# Side-chain swaps in a nanobody designed against a bacterial DUF7793 protein

The target is a bacterial DUF7793 domain-containing protein.

Target sequence: MKTYKLSFGIITILKANLAEVIIDDGVVLDMKMVKEYHTFLIEKLEVPFFLLINKKYSYTYTFEAQKSIVNKNIVKAMAVVTHAYVSKLATDVLINMNRDNGWNIKMFKSREEALEWLENQA

Starting nanobody (VHH), numbered sequentially rather than by an antibody scheme: EVQLVESGGGLVKPGGSLRLSCAASGFTLSDRLMAWFRQAPGKEREFVSAIMRRGFITYADSVKGRFTISRDNAKNSLYLQMNSLRAEDTAVYYCAAKRPDKYNVYEVDAYAYWGQGTLVTVSS

Co-folded model of the target and the binder:
Amino acid sequence: MKTYKLSFGIITILKANLAEVIIDDGVVLDMKMVKEYHTFLIEKLEVPFFLLINKKYSYTYTFEAQKSIVNKNIVKAMAVVTHAYVSKLATDVLINMNRDNGWNIKMFKSREEALEWLENQA
Amino acid sequence: EVQLVESGGGLVKPGGSLRLSCAASGFTLSDRLMAWFRQAPGKEREFVSAIMRRGFITYADSVKGRFTISRDNAKNSLYLQMNSLRAEDTAVYYCAAKRPDKYNVYEVDAYAYWGQGTLVTVSS
């Protein structure tokens, strides 16, 4: 597996169709970062792919980025690992704001459970 | 040796159309992410559009809906169809091939090979 540094954090390619995403502490994701993120994922992963979103640090979104961060046409499922209660609350808000968009997304406290769930989504 | 040669630039009136071509030699164009950049007088080179190996396309917001990037694998060539041209589109247009180890495709330093450029002038 290989780890890549981008403007907003790191992405580790775990499998041909699976990546782990860790956003740097204090990042405010904007549309430039969203475009970088999507084009990187499309270049490196087999579409459609799975994402493990490991919320190791605190970050937030601009309004436009929040609406655009998930490209449903290329992502099959997302598992979000939350390590703090505040991170869980922020993730709940994001999911609820976008629930009509049909995201296949689930939260976990454990990276191992998240990976196991993603395997069952294949 | 890798070479990229742009052509098709010229003088065109506002609202007109122009098609740019980029002939690639020394590599198979479809094996790389390919892009168009442009540089207006006194400005830095800026991203216009890219086409990825698997055919996914992205555009700069300023050209979306007016420009279309495409490629012809049989001719090993990249194209940029420019419609509804405006004075602000006046620039030297460059064809570029991406480096394998750079990941921000919107930045000049992500590209290893560049053509010499072709001038597009949009003027009344």

All structures and binding outcomes described here are computational predictions, not measurements.

## CDR3 and the target helix

The Tyr103Val mutant of the binder is predicted to bind more weakly than the parent sequence, here the starting design. In the parent, this CDR3 tyrosine rests against target Tyr4 and Leu6 on a strand, and Phe40 and Lys44 on a helix. The mutant cannot be placed on the target with confidence, but valine is plausibly too short to span this largely hydrophobic patch. Tyrosine is retained.

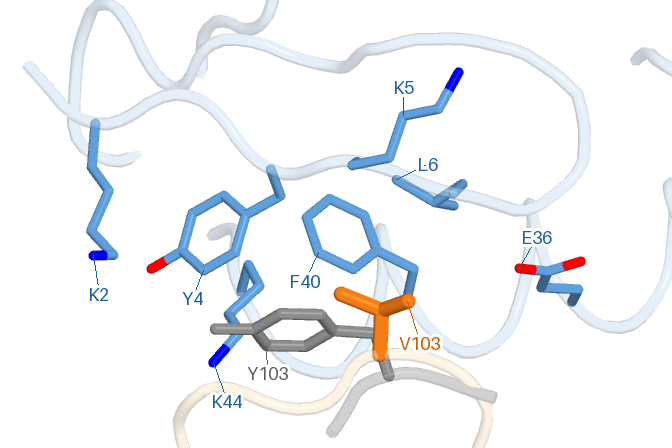
Tyr103Val, with the old side chain in gray, the new one in orange and target residues, including Tyr4, Leu6, Phe40 and Lys44, in blue. Dashes in these pictures mark polar contacts in a single prediction; the text goes by what most predictions agree on, which may be fewer bonds.

Binding to the target after Tyr106Arg, also in CDR3, is predicted to be reduced. The tyrosine lies against Lys35 of the target helix, whereas the mutant has no reliable binding geometry. Arginine would bring a positive charge close to that lysine, a likely source of repulsion, and the swap is discarded.

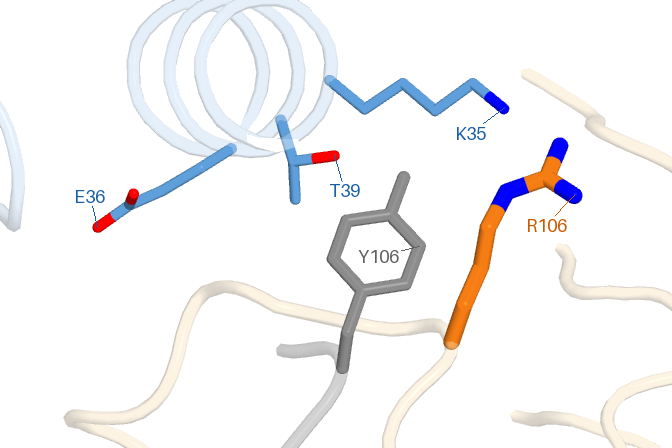
Tyr106Arg beside target Lys35, Glu36 and Thr39.

## CDR2 and the loop beyond the helix

Consider Phe56Ile, in CDR2. It is predicted to hurt binding, so the parent sequence stands. The phenylalanine contacts target Ile42 on the helix and Val47 in the following loop. Although the mutant's contacts are uncertain, the result suggests that a smaller, branched side chain covers this surface less well than a flat ring, even when both are hydrophobic.

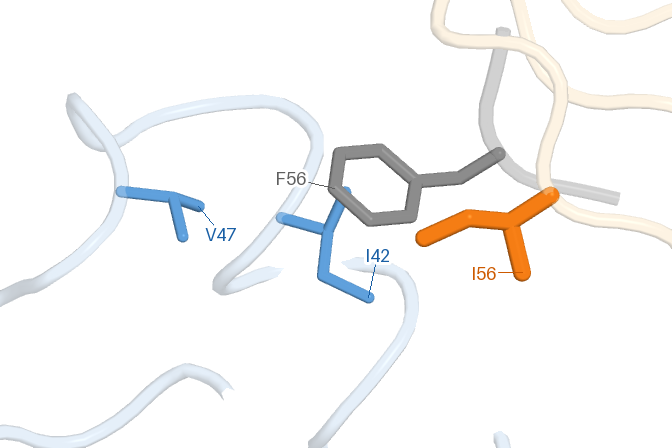
Phe56Ile with target Ile42 and Val47.

The Arg54Glu mutant is a weaker predicted binder than the parent sequence and is not kept. The CDR2 arginine forms a hydrogen bond with the backbone of target Leu45, and no dependable complex emerges once it is replaced. Glutamate cannot donate such a bond, and its negative charge may be unwelcome near target Glu46.

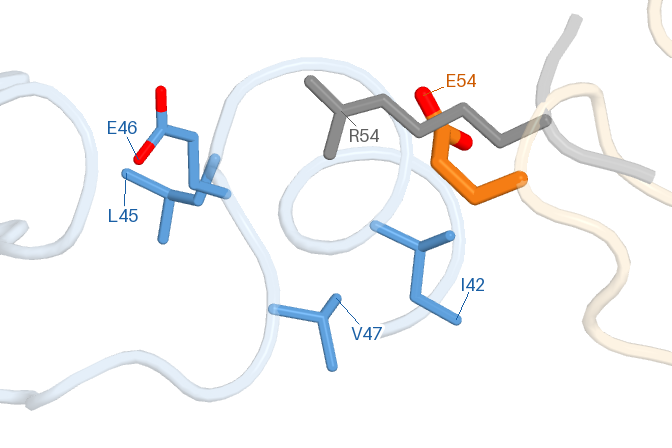
Arg54Glu near target Ile42, Leu45, Glu46 and Val47.

Computed binding after the paired swaps Arg54Gly and Phe56Pro is reduced, and neither is adopted. They remove the side chains that bond to the target's Leu45 backbone and cover its Ile42 and Val47, leaving the binder's placement unresolved. Glycine adds flexibility and proline restricts the backbone, so CDR2 may also change shape, but the effects cannot be separated.

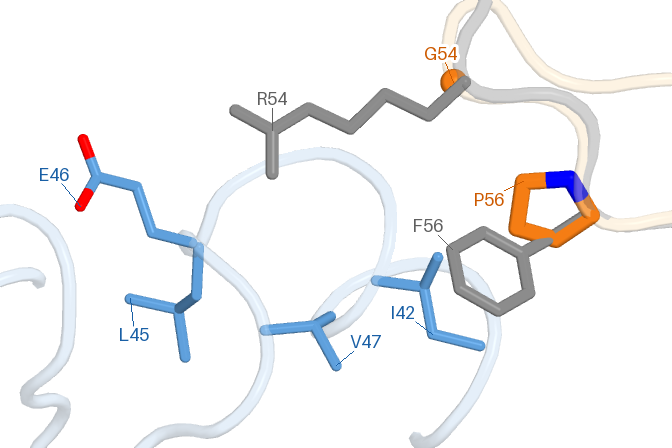
Arg54Gly and Phe56Pro laid onto the parent's pose, with target Ile42, Leu45, Glu46 and Val47.

## The rim and center of the interface

The next swap is Glu107Tyr, in CDR3. It is expected to weaken binding and is set aside. The parent's glutamate forms a salt bridge with target Lys32, while the mutant yields no trustworthy arrangement. The loss of negative charge, the bulk of the ring or both could be responsible.

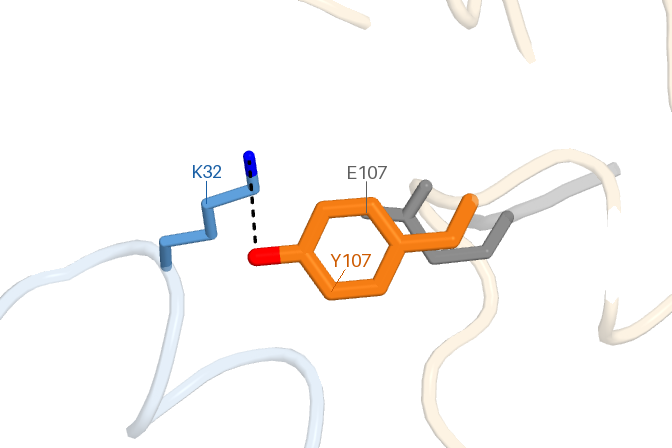
Glu107Tyr opposite target Lys32.

The mutant combining Phe56Val and Tyr103Met is predicted to be a far weaker binder than the parent sequence, which is kept. The original rings meet target Ile42 and Val47 from CDR2, and target Tyr4, Leu6, Phe40 and Lys44 from CDR3. New contacts cannot be assigned, but shrinking both side chains probably leaves both patches poorly covered.

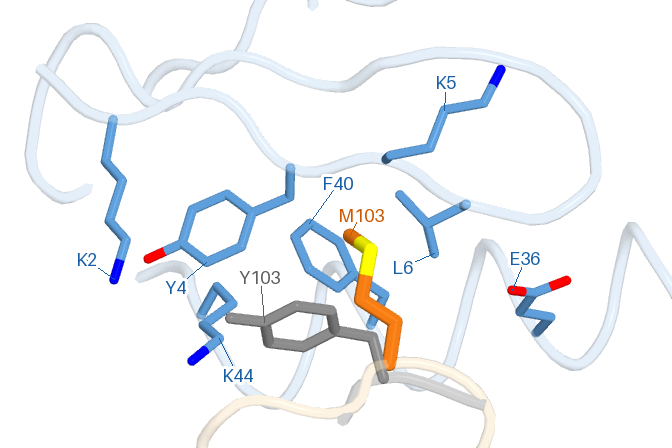
Tyr103Met laid onto the parent's pose, among target residues including Tyr4, Leu6, Phe40 and Lys44.

Binding after Met52Tyr, in CDR2, is predicted to improve. Methionine touches target Thr39 and Ile42; tyrosine keeps these contacts, extends to Glu43 and forms a hydrogen bond with Thr39. A broad ring with a polar tip appears to suit this partly polar stretch of helix. Elsewhere, binder Tyr103 loses contact with target Tyr4, binder Asn104 leaves target Glu36, and the salt bridge from binder Glu107 to target Lys32 opens. Despite these losses, the mutant becomes the parent sequence.

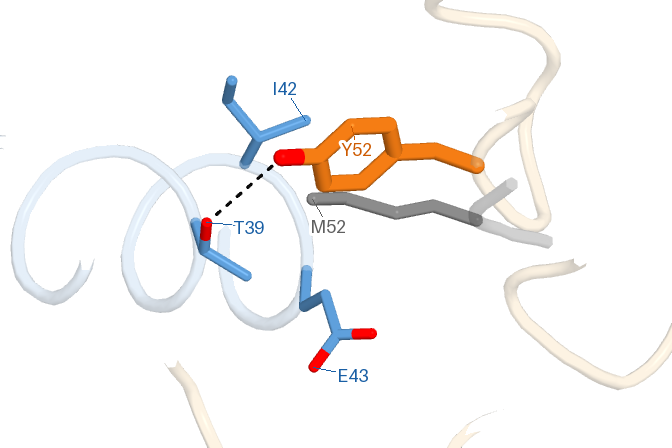
Met52Tyr against target Thr39, Ile42 and Glu43.

Consider Tyr52Ser together with Tyr103Trp. The pair is predicted to hurt binding severely and is dropped. In the parent, Tyr52 covers target Thr39, Ile42 and Glu43, and Tyr103 meets target Leu6, Phe40 and Lys44. The mutant has no well-defined position on the target. Serine may leave a gap and tryptophan may crowd its site, although neither swap is tested alone.

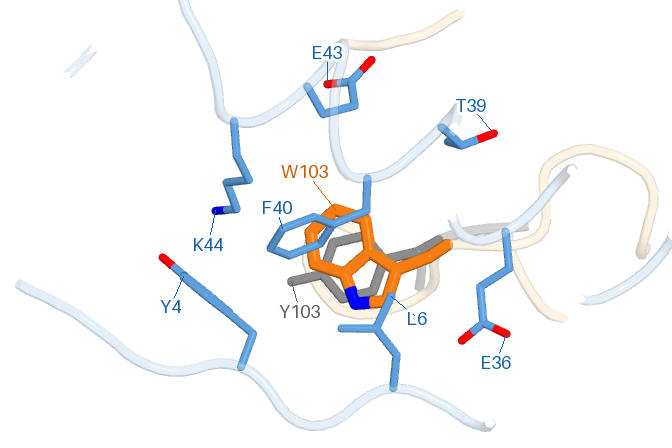
Tyr103Trp with nearby target residues, including Leu6, Phe40, Glu43 and Lys44.

The Tyr52Val mutant is modelled as a weaker binder than the parent sequence. Valine still touches target Glu43 but gives up the packing against Thr39 and Ile42 and the hydrogen bond to Thr39. Binder Arg54 also loses its bond to the target's Leu45 backbone, while binder Asn104 regains target Glu36. Valine seems too short to cover this part of the helix, and tyrosine stays.

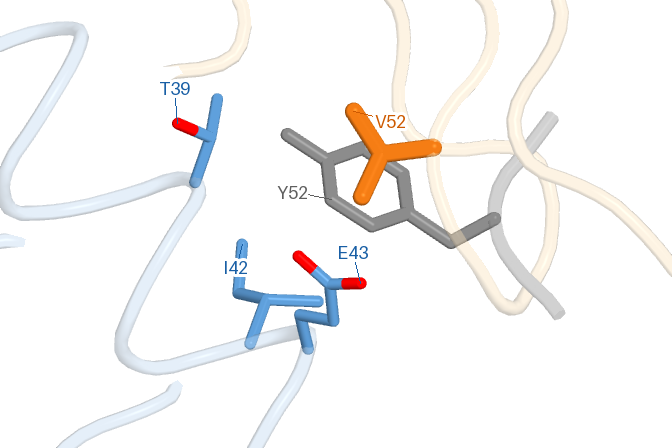
Tyr52Val facing target Thr39, Ile42 and Glu43.

Predicted binding after Tyr52Phe and Tyr103Val is greatly reduced, and the parent is unchanged. The first swap removes the hydroxyl available to target Thr39, and the second removes the ring lying against target Leu6, Phe40 and Lys44. The resulting complex is too uncertain to interpret. Tyr103Val is unfavorable by itself in the starting design and probably contributes here, so the cost of phenylalanine at binder position 52 remains unknown.

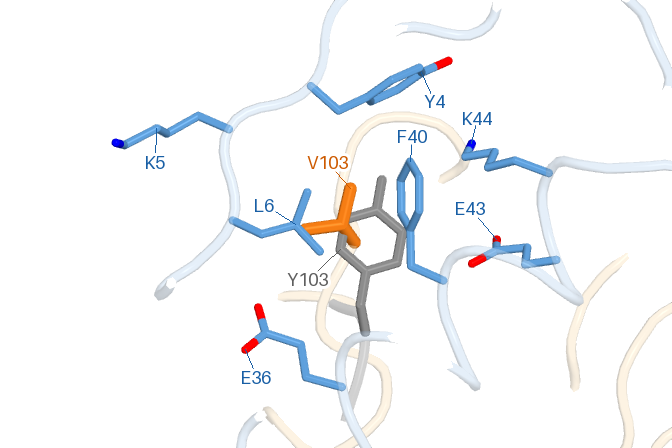
Tyr103Val surrounded by target residues including Tyr4, Leu6, Phe40 and Lys44.

The next mutant carries Tyr103Arg alone. This swap is predicted to impair binding sharply and is rejected. No credible binding mode replaces the tyrosine's contacts with target Leu6, Phe40 and Lys44. Arginine has ample length, but a flexible, positively charged side chain is probably a poor match for a hydrophobic patch bordered by lysine.

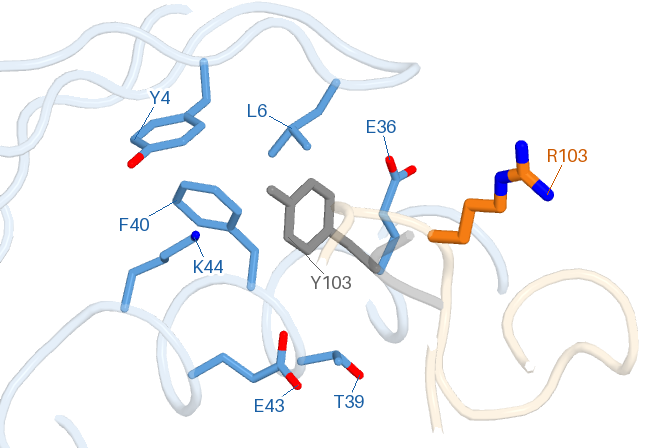
Tyr103Arg laid onto the parent's pose, with target residues including Leu6, Phe40 and Lys44.

## Contacts along the length of the helix

The Tyr106Gln mutant is expected to be a weaker binder than the parent sequence and is not carried forward. Glutamine preserves the packing against target Lys35 and adds a hydrogen bond to it. Binder Arg53 also gains a hydrogen bond to the target's Glu43 backbone, and binder Tyr103 and Asn104 pick up target Thr39 and Glu36, respectively. These added contacts do not explain the decline.

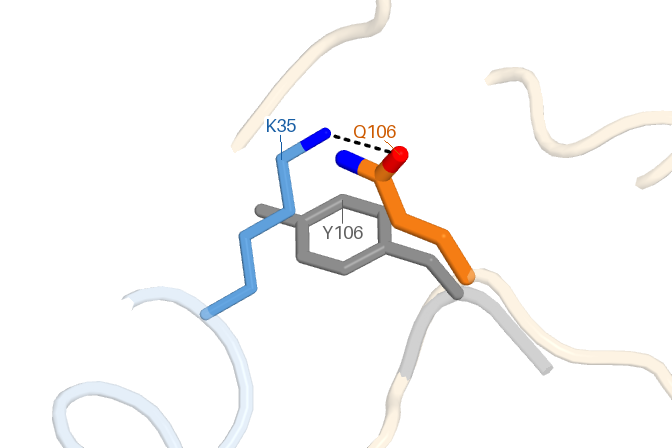
Tyr106Gln alongside target Lys35.

Binding after Arg54Asn is computed to improve, making this mutant the parent sequence. Arginine reaches into the target loop, bonding to the Leu45 backbone and leaning on Glu46. Asparagine instead forms a hydrogen bond with the backbone of target Ile42, near the end of the helix. A short, neutral amide may secure a backbone contact at a lower cost in flexibility and, unlike glutamate, can still act as a donor.

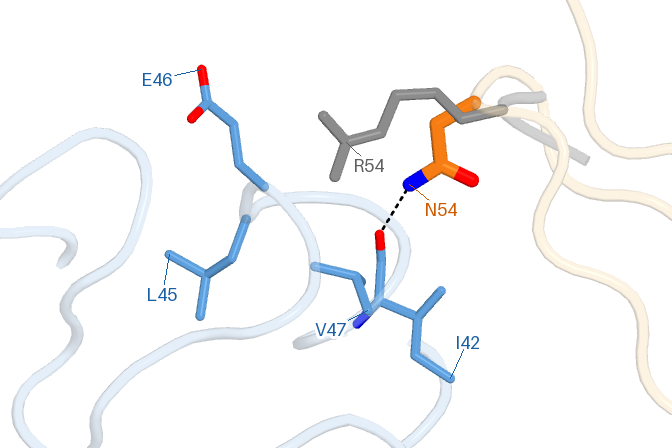
Arg54Asn with target Ile42, Leu45, Glu46 and Val47.

Consider next Tyr52Leu with Tyr106Phe. Together they are predicted to weaken binding greatly, and both tyrosines are retained. In this parent, Tyr52 rests on target Thr39, Ile42 and Glu43, now without its hydrogen bond, and Tyr106 rests on target Lys35. The mutant cannot be positioned reliably. Losing the ring at binder position 52, the hydroxyl at 106 or both may account for the drop.

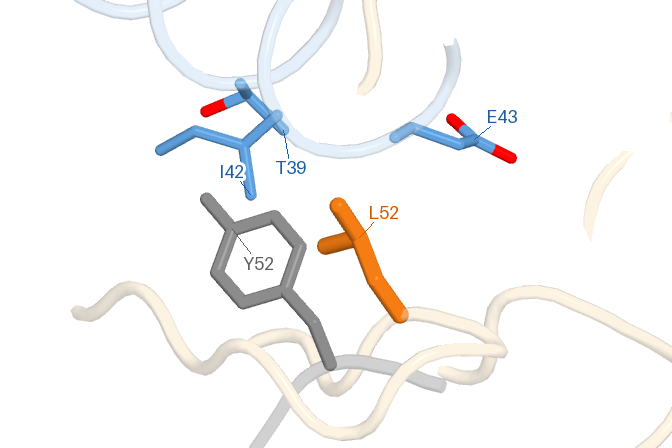
Tyr52Leu beside target Thr39, Ile42 and Glu43.

The Tyr103Ser mutant is a far weaker predicted binder than the parent sequence and is discarded. Tyrosine fills the space next to target Leu6, Phe40 and Lys44, and with serine the geometry of the complex is left in doubt. A small polar side chain presumably buries little of this surface, consistent with the earlier result for valine.

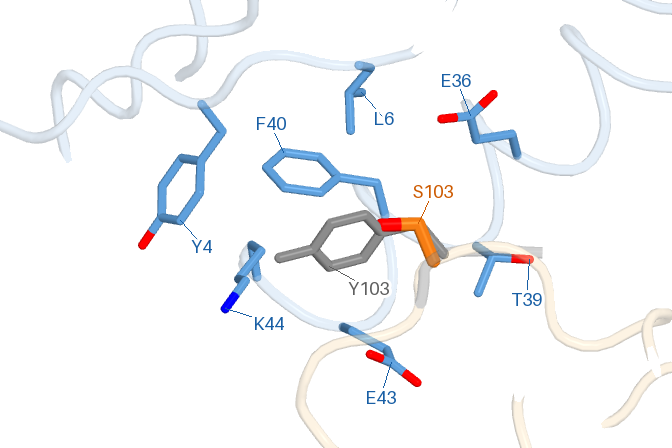
Tyr103Ser among target residues including Leu6, Thr39, Phe40 and Lys44.

Modelled binding after Tyr106Asn is sharply reduced, so tyrosine remains. Asparagine only grazes target Lys35, where the ring makes close contact. Binder Asn104 loses both its hydrogen bond to the target's Lys32 backbone and its packing against target Lys35, and the backbone of binder Val105 releases target Thr39. Binder Tyr52 does recover its hydrogen bond to that threonine. The pattern suggests that binder Tyr106 helps seat its CDR3 neighbors on the helix.

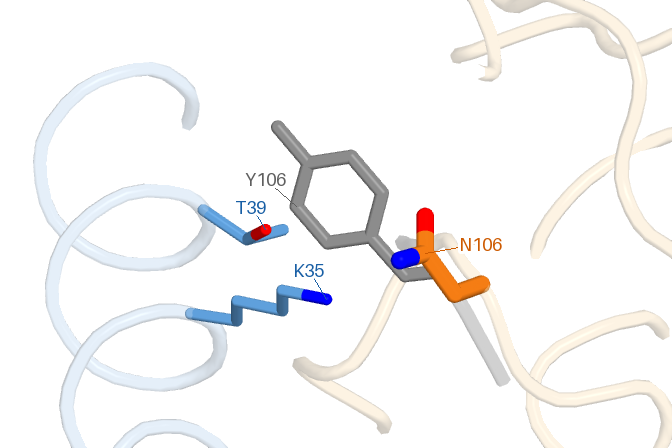
Tyr106Asn near target Lys35 and Thr39.

Consider Val105Ala with Glu107Asp, both in CDR3. The pair is predicted to help binding, and both swaps are kept. Like valine, alanine sits against target Thr39 and bonds to it through the binder backbone. The shorter aspartate makes only marginal contact with target Lys32, whereas glutamate in this parent again forms a salt bridge. The contacts offer no clear reason for the gain, and neither swap can be credited alone.

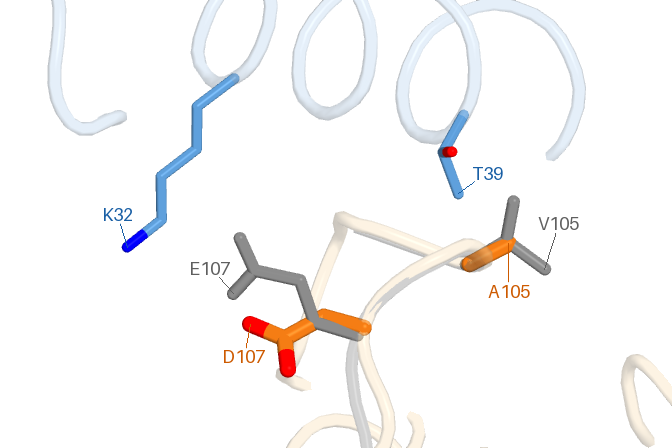
Val105Ala and Glu107Asp with target Lys32 and Thr39.

## The interface as a whole

The best design of the series carries Met52Tyr, Arg54Asn, Val105Ala and Glu107Asp. It is predicted to bind far better than the starting nanobody, and its interface is modelled with confidence.

Final sequence: EVQLVESGGGLVKPGGSLRLSCAASGFTLSDRLMAWFRQAPGKEREFVSAIYRNGFITYADSVKGRFTISRDNAKNSLYLQMNSLRAEDTAVYYCAAKRPDKYNAYDVDAYAYWGQGTLVTVSS

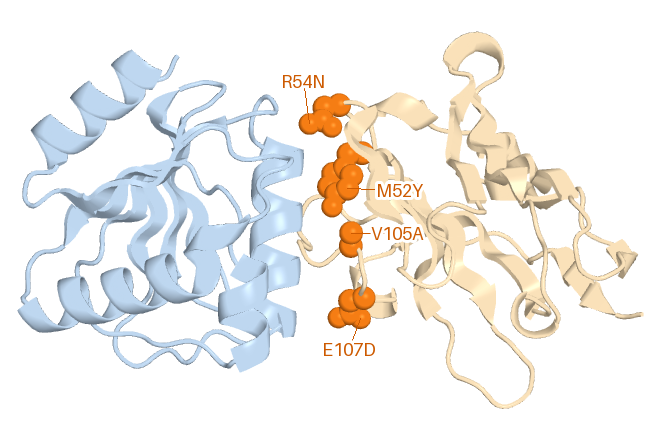
The final complex, with the target in pale blue, the binder in pale orange and side chains that differ from the start as orange spheres.

The predictions favor a binder that lays aromatic side chains along the target helix from Lys35 to Glu43. In the final design, binder Tyr52 covers target Thr39, Ile42 and Glu43, and binder Phe56 meets target Ile42 and Ile74. Binder Tyr103 occupies the patch at target Leu6 and Phe40, and binder Tyr106 lies against target Lys35. Tyrosine is preferred to methionine or valine at position 52, and every single swap tried at 56, 103 or 106 lowers predicted binding.

Around these rings, the predictions favor compact side chains and hydrogen bonds involving backbone atoms. Binder Asn54 bonds to the target's Ile42 backbone, and the backbones of binder Tyr103 and Ala105 bond to target Thr39. Alanine at binder position 105 and aspartate at 107 are supported only as a pair, which fares well without a salt bridge to target Lys32. Binder Leu33 packs against target Glu43, binder Lys98 forms a salt bridge with it, and binder Asn104 touches target Lys35 and Glu36, although none of these positions is varied.

The predictions argue against shrinking the binder's aromatic residues, placing arginine at 103 or 106, or introducing glutamate at 54 or tyrosine at 107. They also give no automatic reward for extra hydrogen bonds: glutamine at binder position 106 adds polar contacts, yet tyrosine remains the better predicted fit.